The target was the Big-1 domain-containing protein from Desulforhabdus amnigena.

Target sequence: MMALDAGALPLSGTATFRRFSNGVNDVPIGAGVFNGGQVNFELPALSIIQVIVPLDSSTSPASETHVSGIAMSYQQKGKNYRAAATVTIGDAKGGSVSGATVHGMFSGATSDSVSGVTDGSGQITLNSSSTRQSGTWTFCVTDVVRAGWTYDQSANVKTCDSITTP

Starting antibody Fv, numbered sequentially along each chain: VH: EVQLVESGPSLVKPSQTLSLTCSVTGDSVTSKIWNWIRKFPGNKLEFMGYIFPDGYIIYKPSLKSRISITRDTSKNQYFLQLNSVTAEDTATYYCARTIFRSGEFSFAMDYWGQGTSVTVSS VL: DIQMTQTTSSLSASLGDGITISCRASQDISNRLNWYQQKPDGTVKLLIYYASKLQSGVPSRFSGSGSGTDYSLTISNLEQEDIATYFCQQSRNIPATFGGGTKLEIK

Backbone model:
């Protein structure tokens, strides 16, 4: 049993092992998962083992979500007002995140608990209920859910925004 | 006036399920955010979970595998179930209402129940 | 999780004095800080929300201040009814987290 110690490098995920010996090369012989910065493997006699370690971001993984923007608007139909919040979900590398369920709440002029799924551009527009009162809405994201992803609330550019009707 | 009253057993054996009821008067369990909080010996308070007006639930992640929050809108009650309890679950359990404040995103617990003491012991 | 620290676990003061209770967060919470009072009988009240906003029905001798990671509750003109334990709580991130509490006694 041998160990590859990554030292201070922020490596995670699965290392794959390939064997090279006289007359035979590039033979897969196993995989290992990093534990405490180490991965263990077996070294066959008279062999050279290539350890292939995919590099993952250890500080800002691509599978992290956050709110990268909120844009507020309102619609007036006759005497009724309705607020809309367009939420943009991003990942740690500045990319857009589609297929994320965004949960949010409107408060103020109305009180609404709403949710929806981001489109291919990482956006979803969520709507309040209608009211005859002019006033202010505050909208806040309460959760962002995508299976296999982590919502990093601390990375949000904004979590809430407001709009006031004229 | 909003009032919250916790009810349930004061003694639960280890490995069993703790079940508590919060009875709400003066407001609807579907109009605000409702939560469970517990206070351990030594004054440590712990958030356990929220239930939102649309029925969406957010749990404290460390409890997620053994906690369930539900509600009964016809009785205006909401419930806590905590599975597989140990002595470390001995605490006073509170229900509370959580609201947004206009102009700011602020989850604040503006009405609390009196609390119900639960001991987990063999 | 955001850790909330109240370094003073108990305080003793005289009627009519002013006191300040400190609360520190392990990261910026952008004024998403609440203060609660728990009386000896177990009753809990919200005092301050959004760091400095006074909850309806709370006497004006209570005030909150701070920003970023450092927050304070100030009680002026202490009265007998102020005997309680005071908790801070952040609402920036889920799970909500509480300070360890500060017990106030009147001598």
């Amino acid at each position: 049993m041998m160990a590859l110690d990554a030292g201070a490098l922020p490596l995670s995920g699965t290392a794959t092992f390939r064997r090279f010996s006289n007359g035979v090369n590039d033979v897969p012989i196993g995989a290992g998962v990093f534990n405490g910065g180490q991965v263990n493997f077996e070294l066959p006699a008279l062999s050279i083992i290539q350890v292939i370690v995919p590099l993952d971001s250890s500080t800002s993984p691509a599978s992290e979500t956050h709110v990268s923007g909120i844009a507020m608007s309102y619609q007036q139909k006759g005497k009724n007002y309705r607020a809309a919040a367009t939420v943009t979900i991003g990942d740690a590398k500045g990319g857009s995140v589609s297929g994320a369920t965004v949960h949010g709440m409107f408060s103020g002029a109305t009180s609404d608990s709403v949710s929806g799924v981001t489109d291919g551009s990482g956006q979803i527009t969520l709507n309040s209920s209608s009211t005859r009162q002019s006033g202010t809405w505050t909208f806040c994201v309460t959760d962002v859910v995508r299976a296999g992803w982590t919502y990093d609330q601390s990375a949000n550019v904004k979590t809430c925004d407001s709009i006031t009707t004229p | 006036e909003v009032q919250l009253v916790e009810s349930g057993p004061s003694l639960v054996k280890p490995s069993q399920t703790l079940s508590l009821t919060c009875s709400v008067t003066g407001d609807s369990v579907t109009s605000k955010i409702w939560n469970w909080i517990r206070k351990f010996p030594g004054n440590k308070l712990e958030f356990m979970g929220y239930i939102f007006p649309d029925g969406y639930i957010i749990y404290k992640p460390s409890l997620k595998s053994r906690i369930s929050i539900t509600r009964d809108t016809s009785k205006n009650q909401y419930f806590l179930q905590l599975n597989s309890v140990t002595a470390e679950d001995t605490a006073t359990y509170y229900c509370a209402r959580t609201i947004f404040r206009s102009g700011e995103f602020s989850f604040a617990m503006d009405y609390w129940g009196q609390g119900t003491s639960v001991t987990v012991s063999s | 999780d955001i850790q909330m620290t109240q370094t003073t676990s108990s305080l003793s003061a005289s009627l009519g004095d002013g006191i300040t209770i400190s609360c520190r967060a392990s990261q910026d919470i952008s004024n998403r800080l609440n203060w609660y009072q728990q009386k000896p009988d177990g009753t809990v009240k919200l005092l301050i929300y959004y760091a400095s906003k006074l909850q309806s029905g709370v006497p004006s001798r209570f005030s909150g201040s701070g920003s970023g990671t450092d927050y304070s509750l100030t009680i002026s003109n202490l009265e007998q009814e102020d005997i309680a334990t005071y908790f801070c709580q952040q609402s920036r991130n889920i799970p909500a987290t509480f300070g360890g509490g500060t017990k106030l006694e009147i001598k």

Every structure and effect on binding reported here came from computation, not experiment.

## Mutant 1

With heavy-chain E to Q at position 104 and light-chain N to P at position 93, the binder was predicted to bind far less readily. Heavy-chain E104 had made no lasting contact, whereas light-chain N93 had rested against target Q153 and hydrogen-bonded to S154. The mutant could not be placed reliably. Proline may have distorted CDR-L3, but neither replacement was isolated.

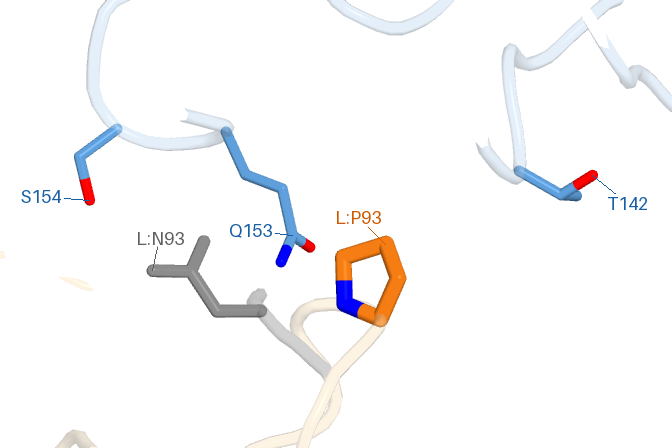
Light-chain N to P at position 93, overlaid on the parent pose near target T142, Q153 and S154, with the old side chain gray, the new orange and the target blue. Dashes in these pictures mark polar contacts in a single prediction; a bond that most other predictions lack is treated as absent in the text.

## Mutant 2

Light-chain N to K at position 93, alone, greatly worsened predicted binding and left no dependable pose. Lysine's length and charge may have suited the helix at target Q153 and S154 poorly.

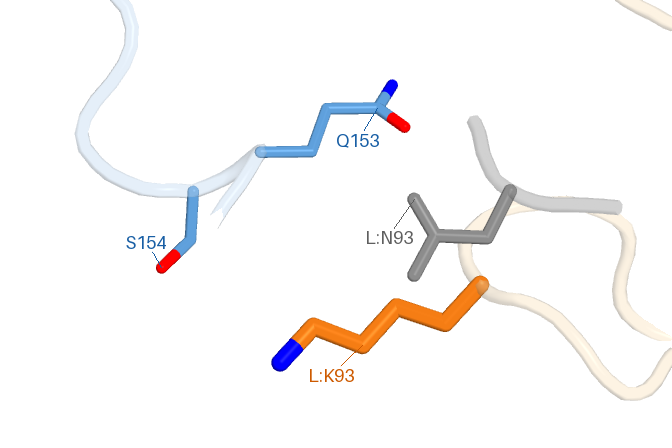
Light-chain N to K at position 93, beside target Q153 and S154.

## Mutant 3

Per the model, light-chain R to H at position 92 lowered affinity sharply. The arginine had hydrogen-bonded to the backbone of target Q153. The shorter histidine perhaps could not reach as far, though the mutant's pose was too uncertain to tell.

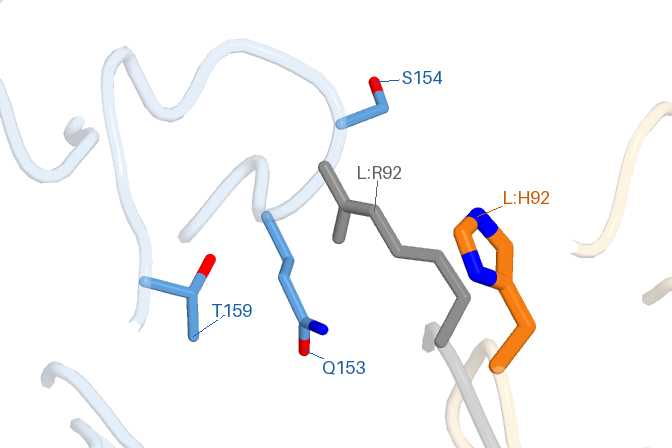
Light-chain R to H at position 92, near target Q153, S154 and T159.

## Mutant 4

When heavy-chain F to R at position 52 and light-chain N to S at position 93 were introduced, predicted binding declined steeply. Heavy-chain F52 had lain against target M105 and T142, a plausibly poor place for a charge. Serine also shortened the side chain facing target Q153. No trustworthy pose emerged, and either replacement could have been responsible.

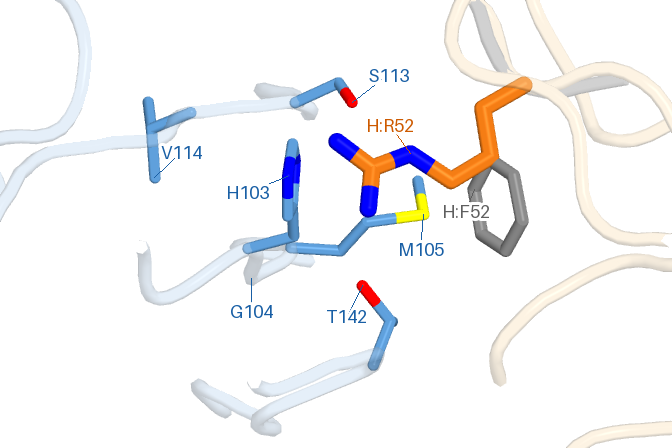
Heavy-chain F to R at position 52, overlaid on the parent pose near target M105, S113 and T142.

## Mutant 5

Heavy-chain R to I at position 101 raised predicted affinity. Neither side chain made sustained contact with the target, so contacts did not explain the gain; the branched isoleucine may have steadied CDR-H3. This mutant became the parent sequence.

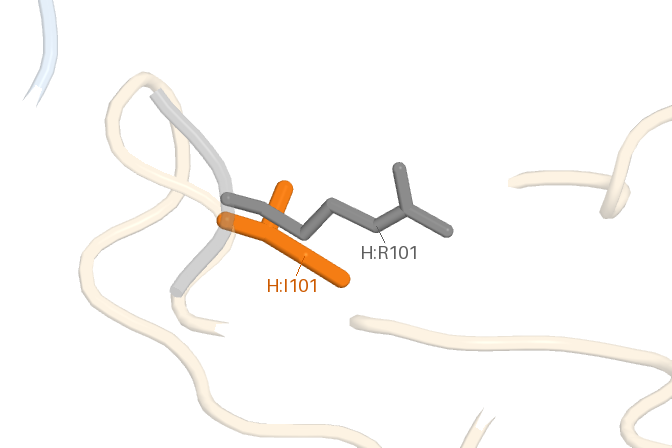
Heavy-chain R to I at position 101, with no target residue close enough to draw.

## Mutant 6

After heavy-chain I to L at position 33 and F to R at position 107, computed affinity was far lower, with no reliable pose. Heavy-chain I33 had sat against target M105, and heavy-chain F107 had grazed target T142. Altered packing or the added charge could have been the cause.

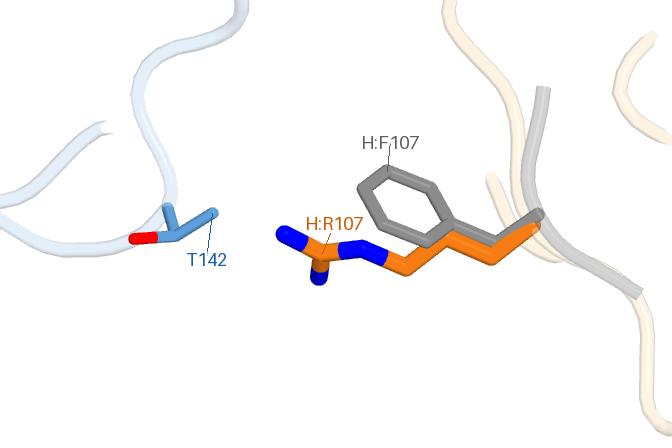
Heavy-chain F to R at position 107, overlaid on the parent pose beside target T142.

## Mutant 7

Carrying heavy-chain D to R at position 54 and light-chain R to K at position 92, the binder was expected to bind much less readily. Heavy-chain D54 had rested on target S113, where arginine may have been too bulky. Light-chain R92 now only skimmed the target around Q153, and lysine preserved its charge. The uncertain pose left the cause open.

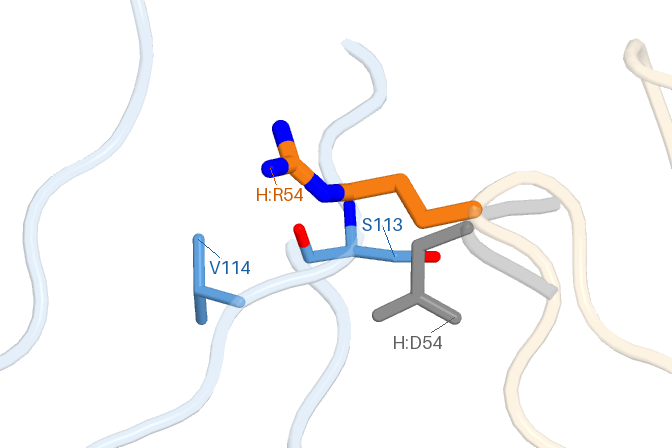
Heavy-chain D to R at position 54, overlaid on the parent pose near target S113 and V114.

## Mutant 8

Heavy-chain Y to R at position 56, with S to T at position 102, greatly worsened modelled binding and gave no credible pose. Heavy-chain Y56 had lain against target H103 and D143, hydrogen-bonding to the latter; heavy-chain S102 had brushed target S107 and T138. Arginine could in principle pair with the aspartate, but may have been a poor substitute for the flat ring.

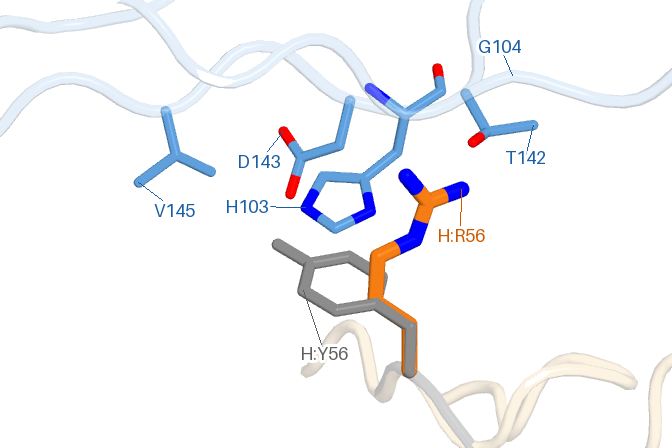
Heavy-chain Y to R at position 56, overlaid on the parent pose near target H103 and D143.

## Mutant 9

According to the model, heavy-chain I to P at position 33 and I to T at position 58 together lowered affinity. The proline still met target M105, and heavy-chain P53 gained contact with target S113. The smaller, more polar threonine, however, scarcely reached target D143, and that thinner packing may have contributed.

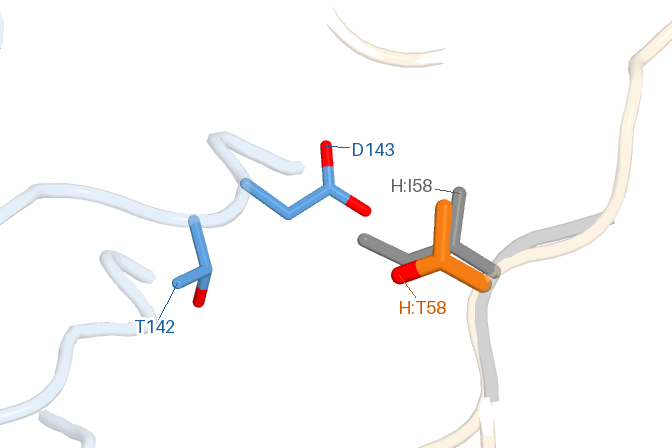
Heavy-chain I to T at position 58, beside target T142 and D143.

## Mutant 10

When heavy-chain F to V at position 52 and F to L at position 107 entered the parent sequence, predicted binding fell sharply and the pose became unreliable. Both replacements stayed hydrophobic but removed rings near target T142, the first also from target M105. Size and shape therefore seemed to matter at one or both positions.

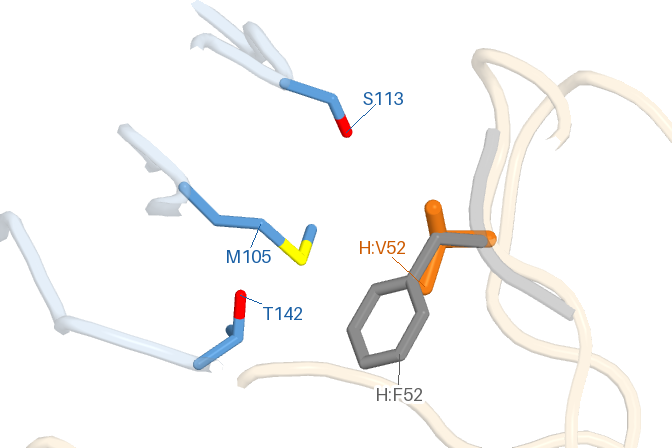
Heavy-chain F to V at position 52, overlaid on the parent pose near target M105, S113 and T142.

## Mutant 11

Heavy-chain F to N at position 105, with F to G at position 107, cut predicted affinity heavily. Heavy-chain F105 had covered target T138 and C160 through S162. The binder adopted a different pose, with the asparagine hydrogen-bonded to the backbone of target N25 and the glycine making no lasting contact. Losing both rings may have unsettled CDR-H3.

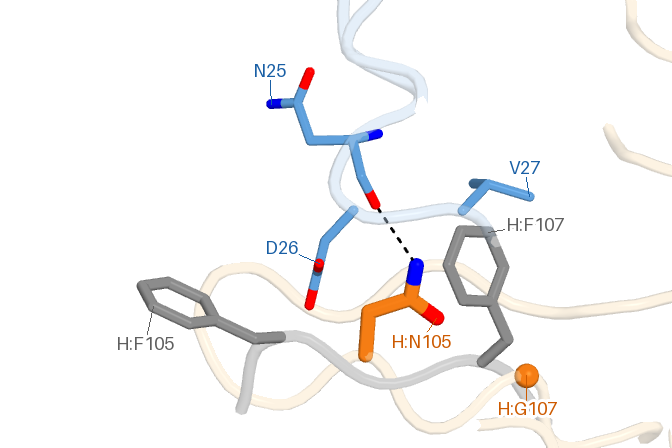
Heavy-chain F to N at position 105 and F to G at position 107, with the old binder overlaid on the new pose near target N25, D26 and V27.

## Mutant 12

After heavy-chain Y to F at position 56 and light-chain I to M at position 94, expected affinity was much lower. Phenylalanine lacked the hydroxyl suited to bonding with target D143. Light-chain I94 had bonded to target Q153 through its backbone, which methionine retained. This made the hydroxyl a suspect, although no firm pose supported the idea.

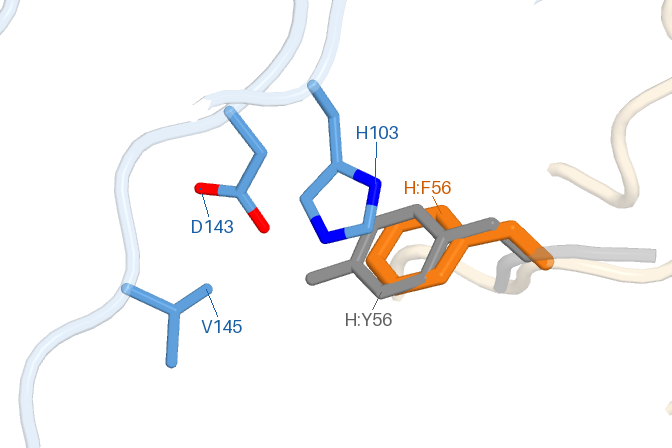
Heavy-chain Y to F at position 56, overlaid on the parent pose near target H103, D143 and V145.

## Mutant 13

With only heavy-chain I to L at position 33, the binder was predicted to bind far less readily and had no convincing pose. This replacement alone could thus account for mutant 6. Leucine differs from isoleucine only in branching, suggesting a shape-sensitive fit against target M105.

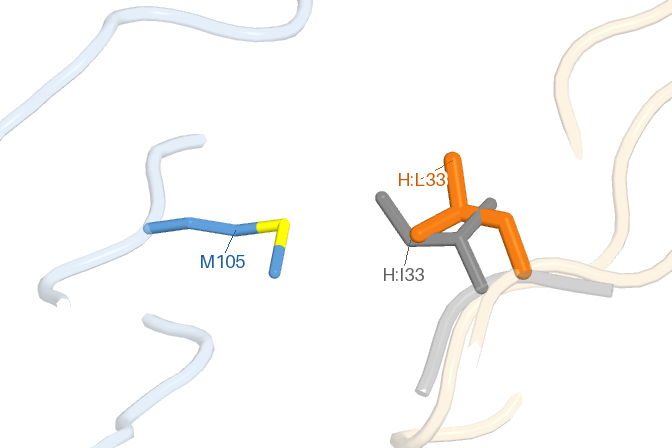
Heavy-chain I to L at position 33, beside target M105.

## Mutant 14

Light-chain N to L at position 93, with P to L at position 95, improved predicted binding. Light-chain L93 lay against target Q153 and S154, while L95 stayed off the target, like the proline before it. Hydrogen bonds from light-chain N93 and Q27 to target S154 disappeared, and the backbone of light-chain R92 gained one to target Q153. The S154 bonds thus appeared dispensable here, perhaps offset by nonpolar packing or a reshaped loop. Both replacements joined the parent sequence.

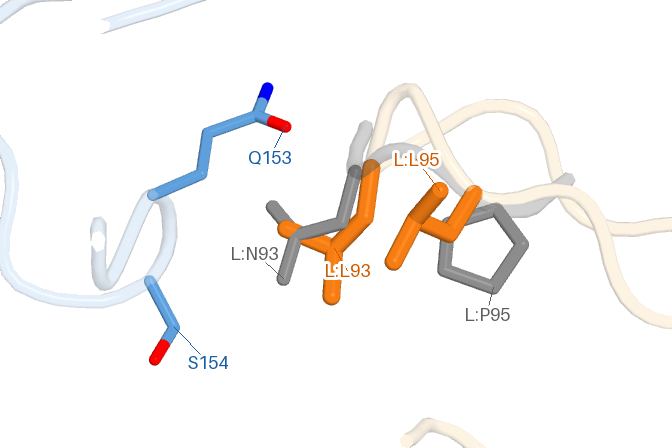
Light-chain N to L at position 93 and P to L at position 95, near target Q153 and S154.

## Mutant 15

In the model, heavy-chain Y to K at position 56 and F to Y at position 105 reduced affinity drastically, leaving the pose unresolved. Lysine removed the ring from target H103 and D143. Tyrosine added a hydroxyl where phenylalanine had met target C140, Q153, T159 and C160. Either might have interfered.

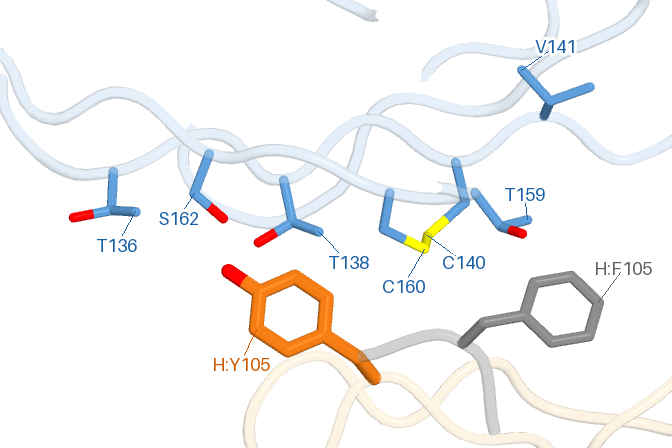
Heavy-chain F to Y at position 105, overlaid on the parent pose near target C140, T159 and C160.

## Mutant 16

When heavy-chain E to I at position 104 was introduced, predicted binding held about steady. Glutamate's glancing contact with target C140 and C160 vanished, while heavy-chain F100 newly reached target F106 and F139. The acidic side chain seemed to contribute little, and the parent sequence was retained.

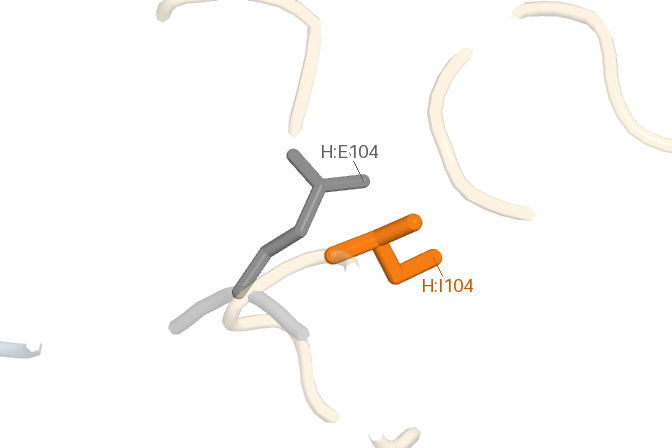
Heavy-chain E to I at position 104, with no target residue close enough to draw.

## Mutant 17

Heavy-chain F to G at position 105, with S to I at position 106, raised computed affinity. Glycine gave up the ring's packing and only skimmed target T138, C140 and C160; position 106 remained off the target. Heavy-chain F100 gained contact with target F106 and a backbone hydrogen bond to target S107, and the backbone of heavy-chain G103 bonded to target T138. CDR-H3 may have settled closer to these strands, though neither replacement could be credited alone. Both were kept.

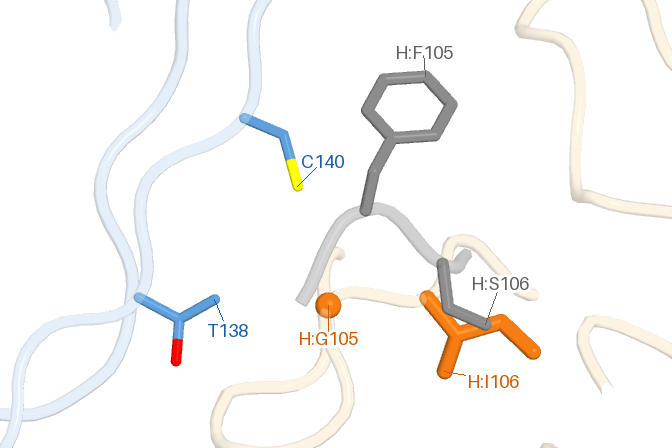
Heavy-chain F to G at position 105 and S to I at position 106, with the old binder overlaid on the new pose near target T138 and C140.

## What the predictions favored

Mutant 17 was the best design overall, with a confidently modelled interface and far better predicted binding than the start. It carried heavy-chain I101, G105 and I106 and light-chain L93 and L95.

Final sequence: VH: EVQLVESGPSLVKPSQTLSLTCSVTGDSVTSKIWNWIRKFPGNKLEFMGYIFPDGYIIYKPSLKSRISITRDTSKNQYFLQLNSVTAEDTATYYCARTIFISGEGIFAMDYWGQGTSVTVSS VL: DIQMTQTTSSLSASLGDGITISCRASQDISNRLNWYQQKPDGTVKLLIYYASKLQSGVPSRFSGSGSGTDYSLTISNLEQEDIATYFCQQSRLILATFGGGTKLEIK

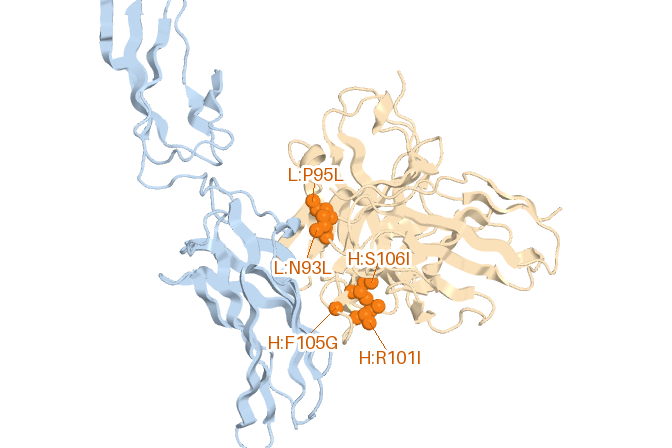
The final complex, with the target pale blue, the binder pale orange and side chains that differ from the start as orange spheres.

On the target's strands, the predictions favored closely fitted hydrophobic side chains around M105 and T142, supplied by heavy-chain I33, F52 and F107. Target H103 and D143 suited the ring and hydroxyl of heavy-chain Y56, with I58 alongside, while heavy-chain P53 and D54 covered target S113. Most of these preferences rested on paired replacements and remained tentative.

In CDR-H3, the favored arrangement laid the F100 ring across target M105 to S107, T138 and C140, with small heavy-chain S102 and G103 supplying hydrogen bonds in the S107 and T138 patch. Heavy-chain position 105 needed no ring when paired with I106, and isoleucine was preferred to arginine at heavy-chain position 101. At the target's helix, Q153 was held by backbone hydrogen bonds from light-chain R92 and I94 and by nonpolar L93, introduced together with L95.

The clearest replacements to avoid were leucine at heavy-chain position 33, histidine at light-chain position 92 and lysine at light-chain position 93. With less certainty, the predictions also disfavored new positive charges in CDR-H2 and loss of the rings at heavy-chain positions 52, 56 and 107.